Antibody substitutions against a Mesorhizobium DUF3310 protein

The target was a DUF3310 domain-containing protein from unclassified Mesorhizobium (residues written without a prefix): MTSKQESKWTAFAAKVAAHIRDYVIPQYGDEGEEPAQEYDARDCVEQSKRYLARFGKSQRPGEEHRDLLKAAHWIQKAFDRLPEKRNG

The starting antibody Fv had heavy (H:) and light (L:) chains, each numbered sequentially: VH: EVQLVESGGGVVQPGGSLRLSCVASGFTFSDSAMNWVRQAPGKGLEWVAFVKYNEKKKYYAESVRGRFTISRDDSKNTVFLQMDSLRPEDTAIYYCAKEPEFLGYRGPLLFLDHWGQGTLVTVSS VL: QSALTQPASVSGSPGQSITISCTGTTSNLGDENDVSWYQQHPGKAPKAIIFDDSMRPSGISNRFSGSKFGNTASLTISGLQAEDEADYYCAAHLPNFRYLFGGGTKVTVL

A model of the two together, with the target as the first chain:
């Protein structure tokens, strides 16, 4: 049995995966097709900060969960684009 | 005070070349992406070119790709636009514009927060 | 190259509110395309008045407000004043660090 914290992360990761399947891929394409493939790790961090800064703004009521899912996806991209042999 | 001062505009024949410069002050130039935006007489604004920090990435409008080259010299706080194979439709005021510096935790603000006064390029036979 | 769609002109009397629309597609004016607005007086450089769809740069009056629904962004100027007479451009930030401008709207104060 996994810990409660691991289980909560797994549930959240499933929501990020669903966001990618249902929104990102239909709109922008998959790996190798999307514009963001040209972004480096810093660009991806910049994008994640953009969505975190939008969180809680009244211009889009009810979009707080989507902004968190978008930020998480950009964090994963940033992580994958760091230099491989020096990740601590 | 942020200042962006363009220079290098003038009159040139079709097929000719010009090099525009934009000298910047009042902000951390090396941490700001720089853009050129043009406006033909009596027309709207058209984005032309972008250069990211330290020339890591450069992008161009399709209308100028292959003819224009953006560059920057962070030691002189200057961004350049080399314009080759000029055409009459390139006639415009060319503005230098900056994006906000990437500072702190807020994240990037994707807009052109300061603009220069522009420099006029006229391409006529 | 395509432009975002703006009305050619909008007019209003002093003290009224006016709204300028800016319409694109899902690929160029959607949720991930930050919208900014620029004011340009005759013979002058553009000045940013709205960024991130609805935020104001420092020094911009709260009479200017921005919003975005679907593929349409809107700029509202409340308490219209003579100095608001200018051209107004929307811009959407696109993938690969690009900008796409609208065609511009001339605001006339009657």
């Amino acid at each position: 049995m996994t810990s409660k914290q691991e289980s909560k992360w797994t549930a959240f990761a499933a929501k990020v995966a669903a966001h990618i399947r249902d929104y990102v891929i239909p709109q922008y394409g998959d790996e190798g097709e999307e514009p963001a493939q040209e972004y480096d790790a810093r660009d991806c961090v910049e994008q994640s900060k953009r969505y975190l800064a939008r969180f809680g703004k009244s211009q889009r009521p009810g979009e707080e969960h989507r902004d968190l899912l978008k930020a998480a996806h950009w964090i994963q991209k940033a992580f994958d684009r760091l230099p491989e042999k020096r990740n601590g | 005070e942020v200042q962006l001062v363009e220079s290098g505009g003038g009159v040139v024949q079709p097929g000719g070349s010009l090099r525009l410069s934009c000298v910047a002050s009042g902000f951390t130039f090396s941490d700001s992406a720089m853009n050129w935006v043009r406006q033909a007489p009596g027309k709207g604004l058209e984005w032309v070119a972008f250069v990211k920090y330290n020339e890591k990435k450069k992008y161009y409008a399709e209308s100028v790709r292959g003819r224009f080259t953006i560059s920057r010299d962070d030691s002189k706080n200057t961004v350049f636009l080399q314009m080759d194979s000029l055409r009459p439709e390139d006639t415009a005021i060319y503005y230098c514009a900056k994006e906000p510096e990437f500072l702190g935790y807020r994240g990037p603000l994707l807009f052109l927060d300061h603009w220069g006064q522009g420099t006029l390029v006229t391409v006529s036979s | 190259q395509s432009a975002l769609t703006q009305p050619a002109s909008v007019s209003g009397s002093p003290g009224q509110s006016i709204t300028i629309s800016c319409t694109g597609t899902t690929s160029n004016l959607g949720d991930e395309n930050d919208v900014s607005w620029y004011q340009q007086h005759p013979g002058k450089a553009p000045k940013a008045i709205i960024f991130d769809d609805s935020m104001r740069p420092s020094g911009i009056s709260n009479r200017f407000s921005g919003s975005k629904f679907g593929n349409t962004a809107s700029l509202t100027i409340s308490g219209l004043q003579a100095e608001d007479e200018a051209d107004y451009y929307c811009a959407a930030h696109l993938p690969n660090f690009r900008y796409l401008f609208g065609g511009g709207t001339k605001v006339t104060v009657l």

Every structure and binding outcome here was computed, not measured.

1. The first step was L:p.Pro95Leu, in CDR-L3. The starting design could not be placed reliably on the target, so the proline had no assignable contacts. The variant scored far above it and became the incumbent, the design to build on. The leucine packed against target Tyr28, and its backbone hydrogen-bonded to Tyr39. A larger hydrophobic side chain, or a freer backbone, probably helped seat the loop.

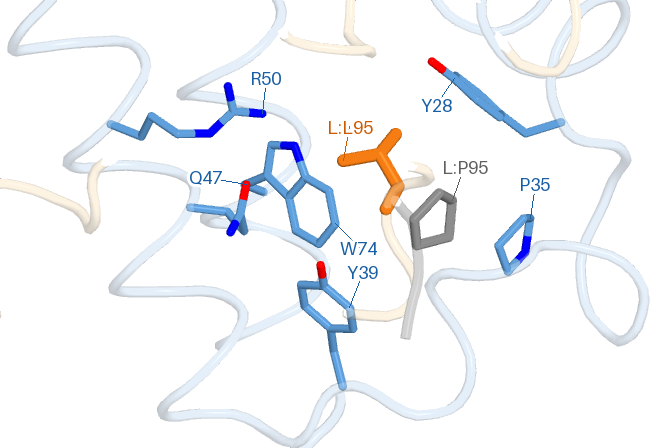
L:p.Pro95Leu near target Tyr28, Pro35 and Tyr39, with the old side chain gray, the new one orange and target residues blue. The close-ups each come from a single predicted structure, whose polar contacts are dashed; the discussion ignores those that don't recur across predictions.

2. L:p.Glu32Leu/L:p.Asn96Ile replaced a CDR-L1 glutamate lying against Tyr28, Tyr51 and Lys70, and a CDR-L3 asparagine touching Pro35. The pair scored far below the incumbent. No dependable binding mode remained. These sites may need polar groups, though neither substitution was tested alone.

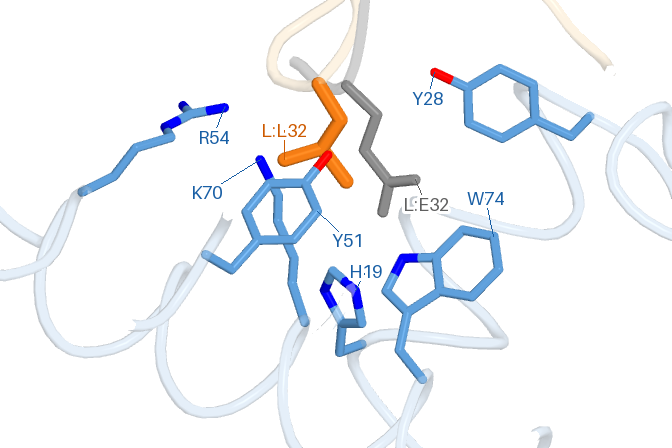
L:p.Glu32Leu, overlaid on the incumbent's pose, near target Tyr28, Tyr51 and Lys70.

3. In CDR-H2, H:p.Tyr53Arg/H:p.Tyr59Ile replaced one tyrosine that contacted and hydrogen-bonded to Glu46, and another resting on Glu38. This was computed to be favorable and was carried forward. H:Arg53 formed a salt bridge with Glu46, while H:Ile59 only grazed Glu38. H:Pro108 gained contact with Arg50, and L:Asp31 gained backbone hydrogen bonds to Gln27 and Tyr28. Charge pairing plausibly helped, but the two contributions could not be separated.

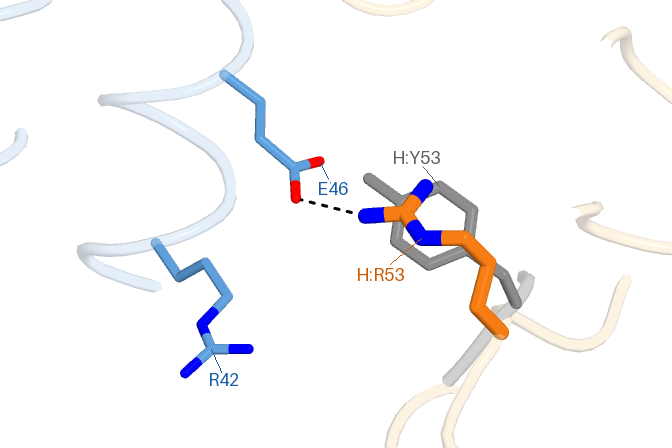
H:p.Tyr53Arg beside target Arg42 and Glu46.

4. Next came L:p.Asn33Thr/L:p.Met55Phe/L:p.Phe97Leu. The asparagine had held Tyr28 through packing and hydrogen bonds, the methionine had touched Gln59, and the phenylalanine had covered Glu38, Tyr39 and Asp43. The result was computed to be strongly unfavorable. L:Thr33 bonded to Gln27 instead, L:Phe55 met Lys57, and L:Leu97 scarcely reached Tyr39. Loosening the hold on both target tyrosines probably hurt.

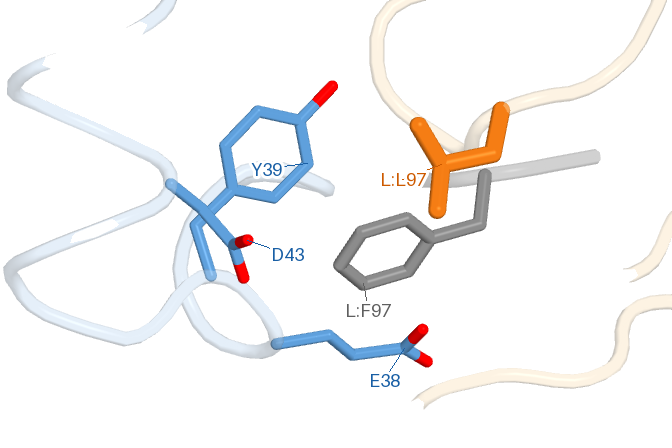
L:p.Phe97Leu with target Glu38, Tyr39 and Asp43.

5. H:p.Gly104Asp/L:p.Asp52Gln altered a CDR-H3 glycine whose backbone bonded to Lys49, and a CDR-L2 aspartate salt-bridged to Arg54 and Arg60. It scored about level with the incumbent and was not kept. H:Asp104 paired with Lys49, while L:Gln52 merely rested against Arg54, so the electrostatic gain and loss may have cancelled.

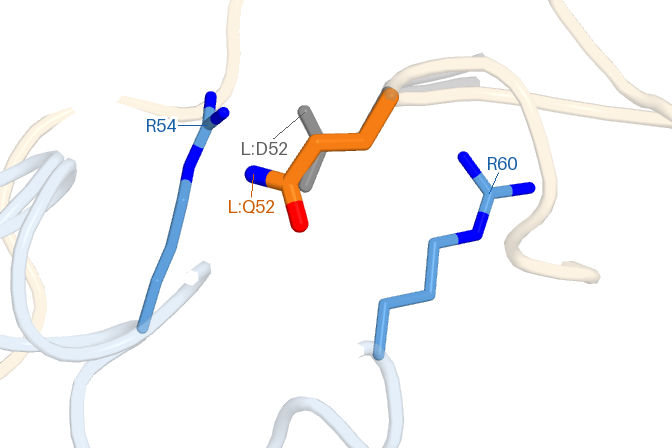
L:p.Asp52Gln with target Arg54 and Arg60.

6. A single substitution, L:p.Asn96Arg, lengthened the residue touching Pro35. It scored far below the incumbent. The arginine kept that contact, reached Glu38 and made a backbone hydrogen bond to Tyr39. However, H:Pro108 lost its packing on Arg50, L:Asn33 its packing on Tyr28, and L:Glu32 its bond to Trp74. Accommodating arginine apparently disturbed more valuable contacts.

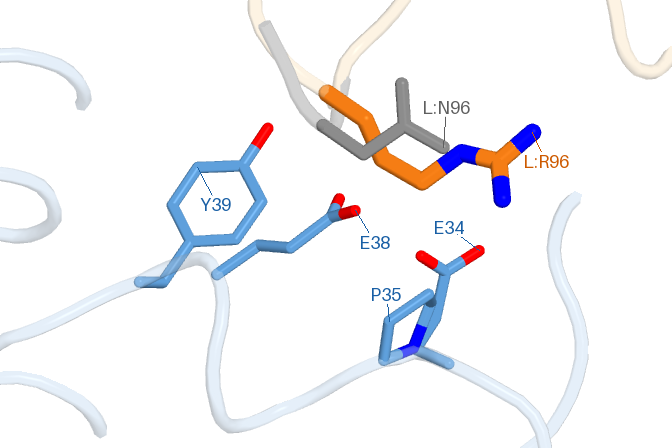
L:p.Asn96Arg near target Pro35, Glu38 and Tyr39.

7. H:p.Gly107Ala/L:p.Asn96Ile/L:p.Arg98Lys changed a glycine skimming Glu46, Lys49 and Arg50, the asparagine on Pro35, and an arginine salt-bridged to Glu38. The combination was computed to be highly unfavorable. H:Ala107 met Lys49 and L:Ile96 retained Pro35, but L:Lys98 found no lasting partner. The binder shifted, breaking the salt bridges from H:Lys52 to Glu46 and from H:Lys57 to Asp40 and Asp43, a likely source of the penalty.

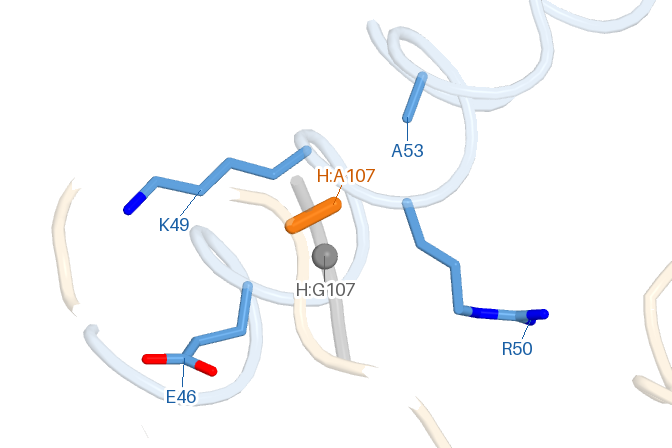
H:p.Gly107Ala near target Glu46, Lys49 and Arg50.

8. H:p.Gly104Glu/L:p.Gly30Ser/L:p.Arg98Thr replaced the glycine bonded to Lys49, another brushing Gln27 and Tyr28, and the arginine paired with Glu38. This step scored below the incumbent. H:Glu104 formed salt bridges with Arg42 and Lys49, and L:Ser30 hydrogen-bonded to Gln27. These gains were perhaps outweighed as L:Thr98 let go of Glu38, L:Asp31 lost its bond to Tyr28, and L:Asp52 its bridge to Arg60.

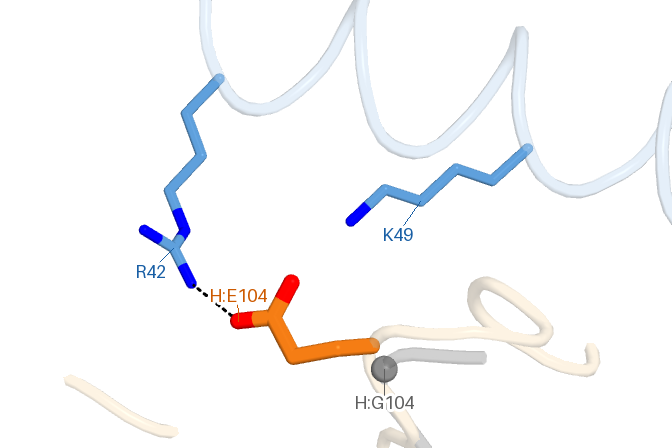
H:p.Gly104Glu with target Arg42 and Lys49.

9. L:p.Asn33Ser shortened the CDR-L1 residue that held Tyr28 through both backbone and side chain. By itself, it was computed to be strongly unfavorable. Serine bonded to Gln27, as threonine had in step 4. L:Asp31 and L:Glu32 lost their backbone bonds to Tyr28, and L:Glu32 its bond to Tyr51, suggesting that asparagine organized this whole stretch of loop.

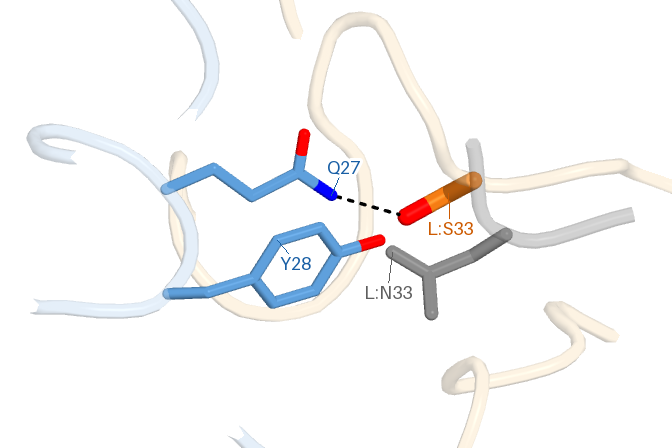
L:p.Asn33Ser beside target Gln27 and Tyr28.

10. L:p.Leu95Pro/L:p.Phe97Asn revisited CDR-L3. In the incumbent, the leucine lay against Tyr28 and Pro35 and shared a backbone hydrogen bond with Ala36, while the phenylalanine covered Glu38, Tyr39 and Asp43. The variant scored far below it. No reliable complex emerged, plausibly because two hydrophobic supports were removed together.

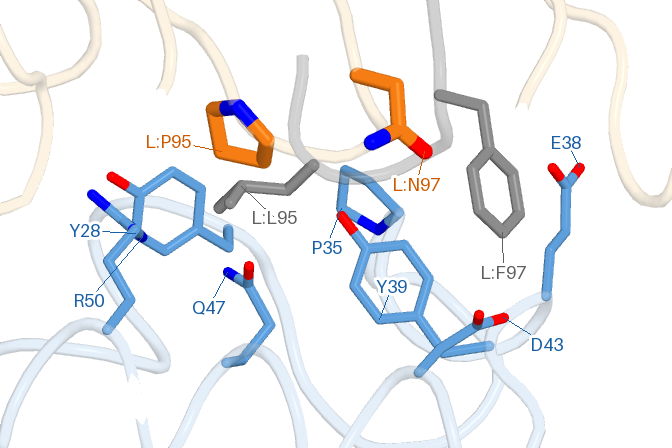
L:p.Leu95Pro/L:p.Phe97Asn near target Tyr28, Pro35 and Tyr39.

11. L:p.Asn33Phe/L:p.Phe97Lys exchanged the asparagine on Tyr28 for a ring, and the ring on Glu38, Tyr39 and Asp43 for a positive charge. This was computed to be very unfavorable. The binder's position became uncertain. Phenylalanine could not supply asparagine's side-chain hydrogen bonds, and lysine may have replaced aromatic packing poorly despite the nearby acids.

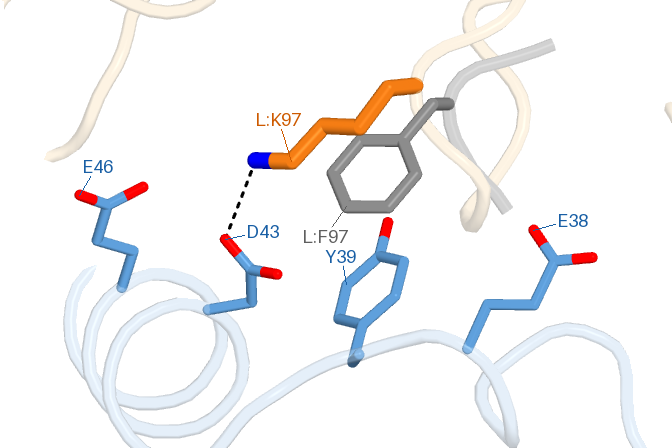
L:p.Phe97Lys with target Glu38, Tyr39 and Asp43.

12. H:p.Gly107Ser/L:p.Leu95Met/L:p.Phe97Trp altered the glycine near Lys49, the leucine on Tyr28 and Pro35, and the phenylalanine over Glu38, Tyr39 and Asp43. Together they scored far below the incumbent. H:Ser107 touched Lys49, L:Met95 left Tyr28 and lay against Pro35, Ala36 and Trp74, and L:Trp97 lost Glu38. L:Asp31 traded its bonds to Gln27 and Tyr28 for Arg54. Shape seemed to matter beyond hydrophobicity, although the serine could also have been responsible.

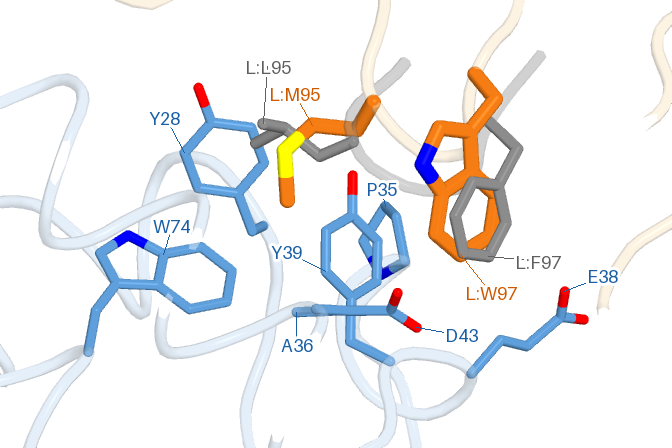
L:p.Leu95Met/L:p.Phe97Trp near target Tyr28, Pro35, Tyr39 and Trp74.

13. In H:p.Leu110Val/L:p.Asp31Ser/L:p.Asn96Gln, the outgoing leucine had touched Arg50, and the asparagine Pro35. The aspartate had made backbone bonds to Gln27 and Tyr28 and salt bridges to Arg66 and Lys70. The step was computed to be highly unfavorable. It gave no trustworthy pose; losing the aspartate's charge was one possible cause among three.

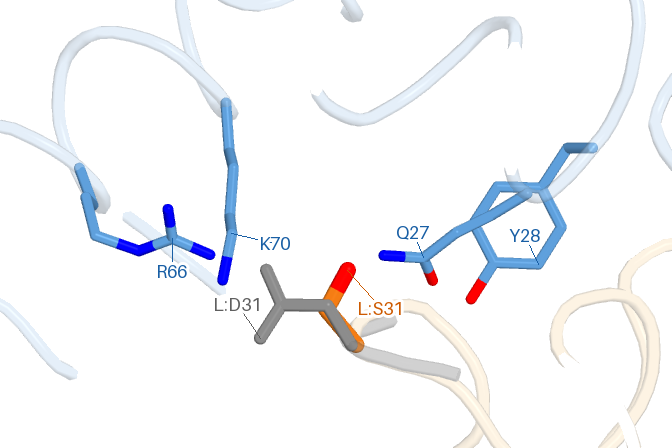
L:p.Asp31Ser, overlaid on the incumbent's pose, near target Gln27, Tyr28, Arg66 and Lys70.

14. H:p.Gly104Asp/L:p.Asp52Gln/L:p.Ser54Glu again replaced the glycine on Lys49 and the aspartate on Arg54 and Arg60, along with a CDR-L2 serine lacking any stable contact. It scored above the incumbent and took its place. As in step 5, H:Asp104 paired with Lys49 and L:Gln52 touched Arg54. Only L:Glu54 distinguished the two variants, yet it had no consistent partner, so contacts did not explain the gain. Longer-range attraction to the target's arginines was one possibility.

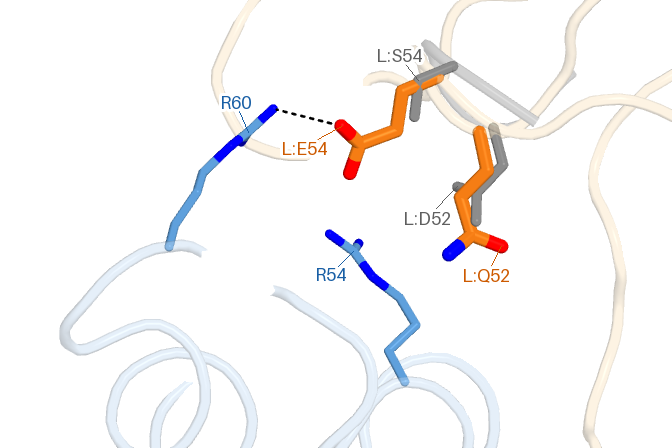
L:p.Asp52Gln/L:p.Ser54Glu with target Arg54 and Arg60.

15. H:p.Arg106Thr shortened a CDR-H3 arginine in glancing contact with Lys49, Arg50 and Ala53. It scored roughly even with the incumbent, which stayed. Threonine just brushed Ala53, suggesting that this side chain contributed little.

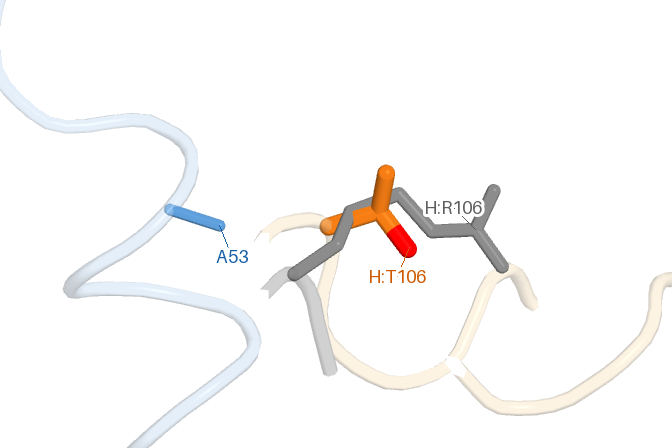
H:p.Arg106Thr beside target Ala53.

16. L:p.Gln52Asp/L:p.Glu54Ser/L:p.Leu95Pro restored three starting residues, replacing the glutamine on Arg54, the unpartnered glutamate, and the leucine on Tyr28, Pro35 and Ala36. The reversion was computed to be strongly unfavorable. L:Asp52 hardly reached Arg54, and L:Ser54 remained free. L:Pro95 still touched Tyr28 and Pro35, but its backbone bonded to Tyr39 instead of Ala36, and L:Asp31 lost its bonds to Gln27 and Tyr28. Given step 1, proline was the likeliest cause.

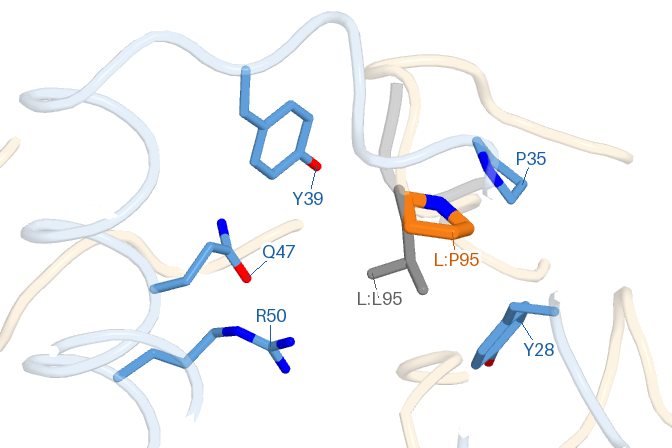
L:p.Leu95Pro near target Tyr28, Pro35 and Tyr39.

17. H:p.Arg106Gln/L:p.Glu32Thr/L:p.Leu95Gly changed the arginine skimming Lys49, Arg50 and Ala53, a glutamate hydrogen-bonded to Tyr28, Arg50, Tyr51 and Trp74, and the leucine on Tyr28 and Pro35. It scored far below the incumbent. H:Gln106 stayed peripheral, L:Thr32 reached only Tyr28 and Lys70, and L:Gly95 offered just a backbone bond to Tyr39. The light-chain losses probably dominated.

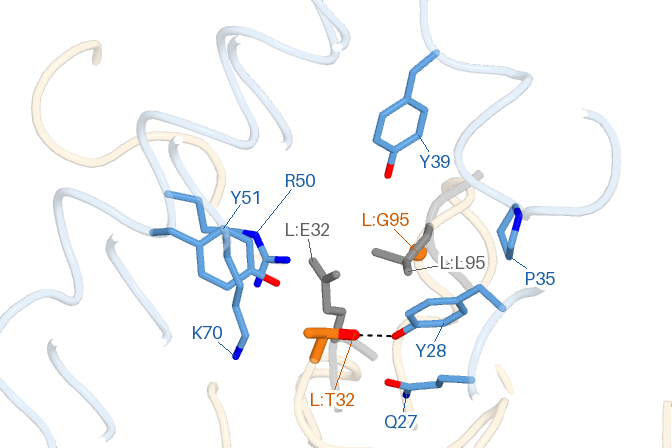
L:p.Glu32Thr/L:p.Leu95Gly near target Tyr28, Pro35, Tyr51 and Lys70.

18. H:p.Leu110Asp/L:p.Gly30Gln/L:p.Asp34Glu replaced the leucine against Arg50, the glycine near Gln27 and Tyr28, and an aspartate salt-bridged to Arg50. This was computed to be very unfavorable. The binder could not be positioned with confidence. Arg50 may have needed both a nonpolar neighbor and a precisely placed acid, though crowding by the glutamine was also possible.

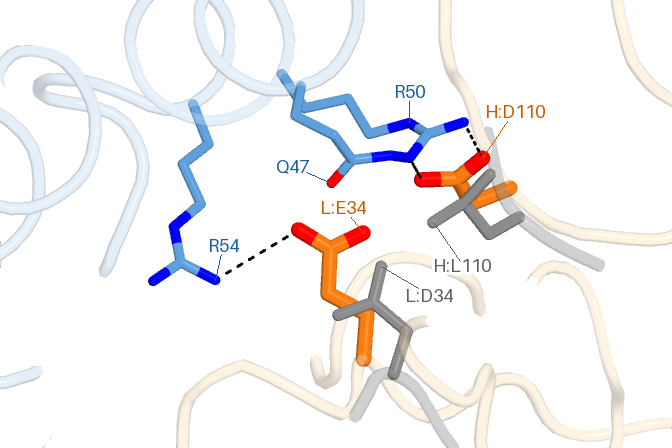
H:p.Leu110Asp/L:p.Asp34Glu with target Gln47, Arg50 and Arg54.

The best design came from step 14 and scored far above the start, with a confidently predicted interface. It carried H:p.Tyr53Arg/H:p.Tyr59Ile/H:p.Gly104Asp/L:p.Asp52Gln/L:p.Ser54Glu/L:p.Pro95Leu.

Its sequence was: VH: EVQLVESGGGVVQPGGSLRLSCVASGFTFSDSAMNWVRQAPGKGLEWVAFVKRNEKKKIYAESVRGRFTISRDDSKNTVFLQMDSLRPEDTAIYYCAKEPEFLDYRGPLLFLDHWGQGTLVTVSS VL: QSALTQPASVSGSPGQSITISCTGTTSNLGDENDVSWYQQHPGKAPKAIIFQDEMRPSGISNRFSGSKFGNTASLTISGLQAEDEADYYCAAHLLNFRYLFGGGTKVTVL

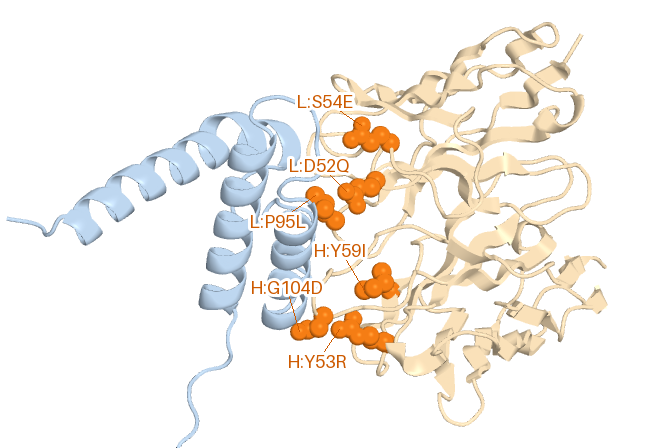
The whole final complex, with the target pale blue, the binder pale orange and side chains that differ from the start as orange spheres.

The predictions favored a close light-chain fit around target Tyr28. L:Leu95 supplied hydrophobic packing, L:Asn33 a hydrogen-bonding amide, and L:Glu32 an acid reaching Tyr51 and Trp74, while L:Asp31 held Gln27 and Tyr28 by its backbone and Lys70 by its charge. Nearby, the preferred residues were L:Asn96 on Pro35, aromatic L:Phe97 on Tyr39, and L:Arg98 opposite Glu38.

Elsewhere they favored complementary charges: H:Lys52, H:Arg53 and H:Lys57 facing the patch of Asp40, Asp43 and Glu46, and L:Asp34 facing Arg50, flanked by nonpolar H:Pro108 and H:Leu110. H:Asp104 paired with Lys49 but was never tested alone, and L:Glu54 helped without steady contact.

The predictions argued against proline at L:95, serine at L:33 and arginine at L:96. Replacing L:Glu32, L:Phe97, L:Arg98, H:Gly107 or H:Leu110 also looked risky, though only combinations tested these. New local contacts did not improve predicted binding when the network around Tyr28 loosened.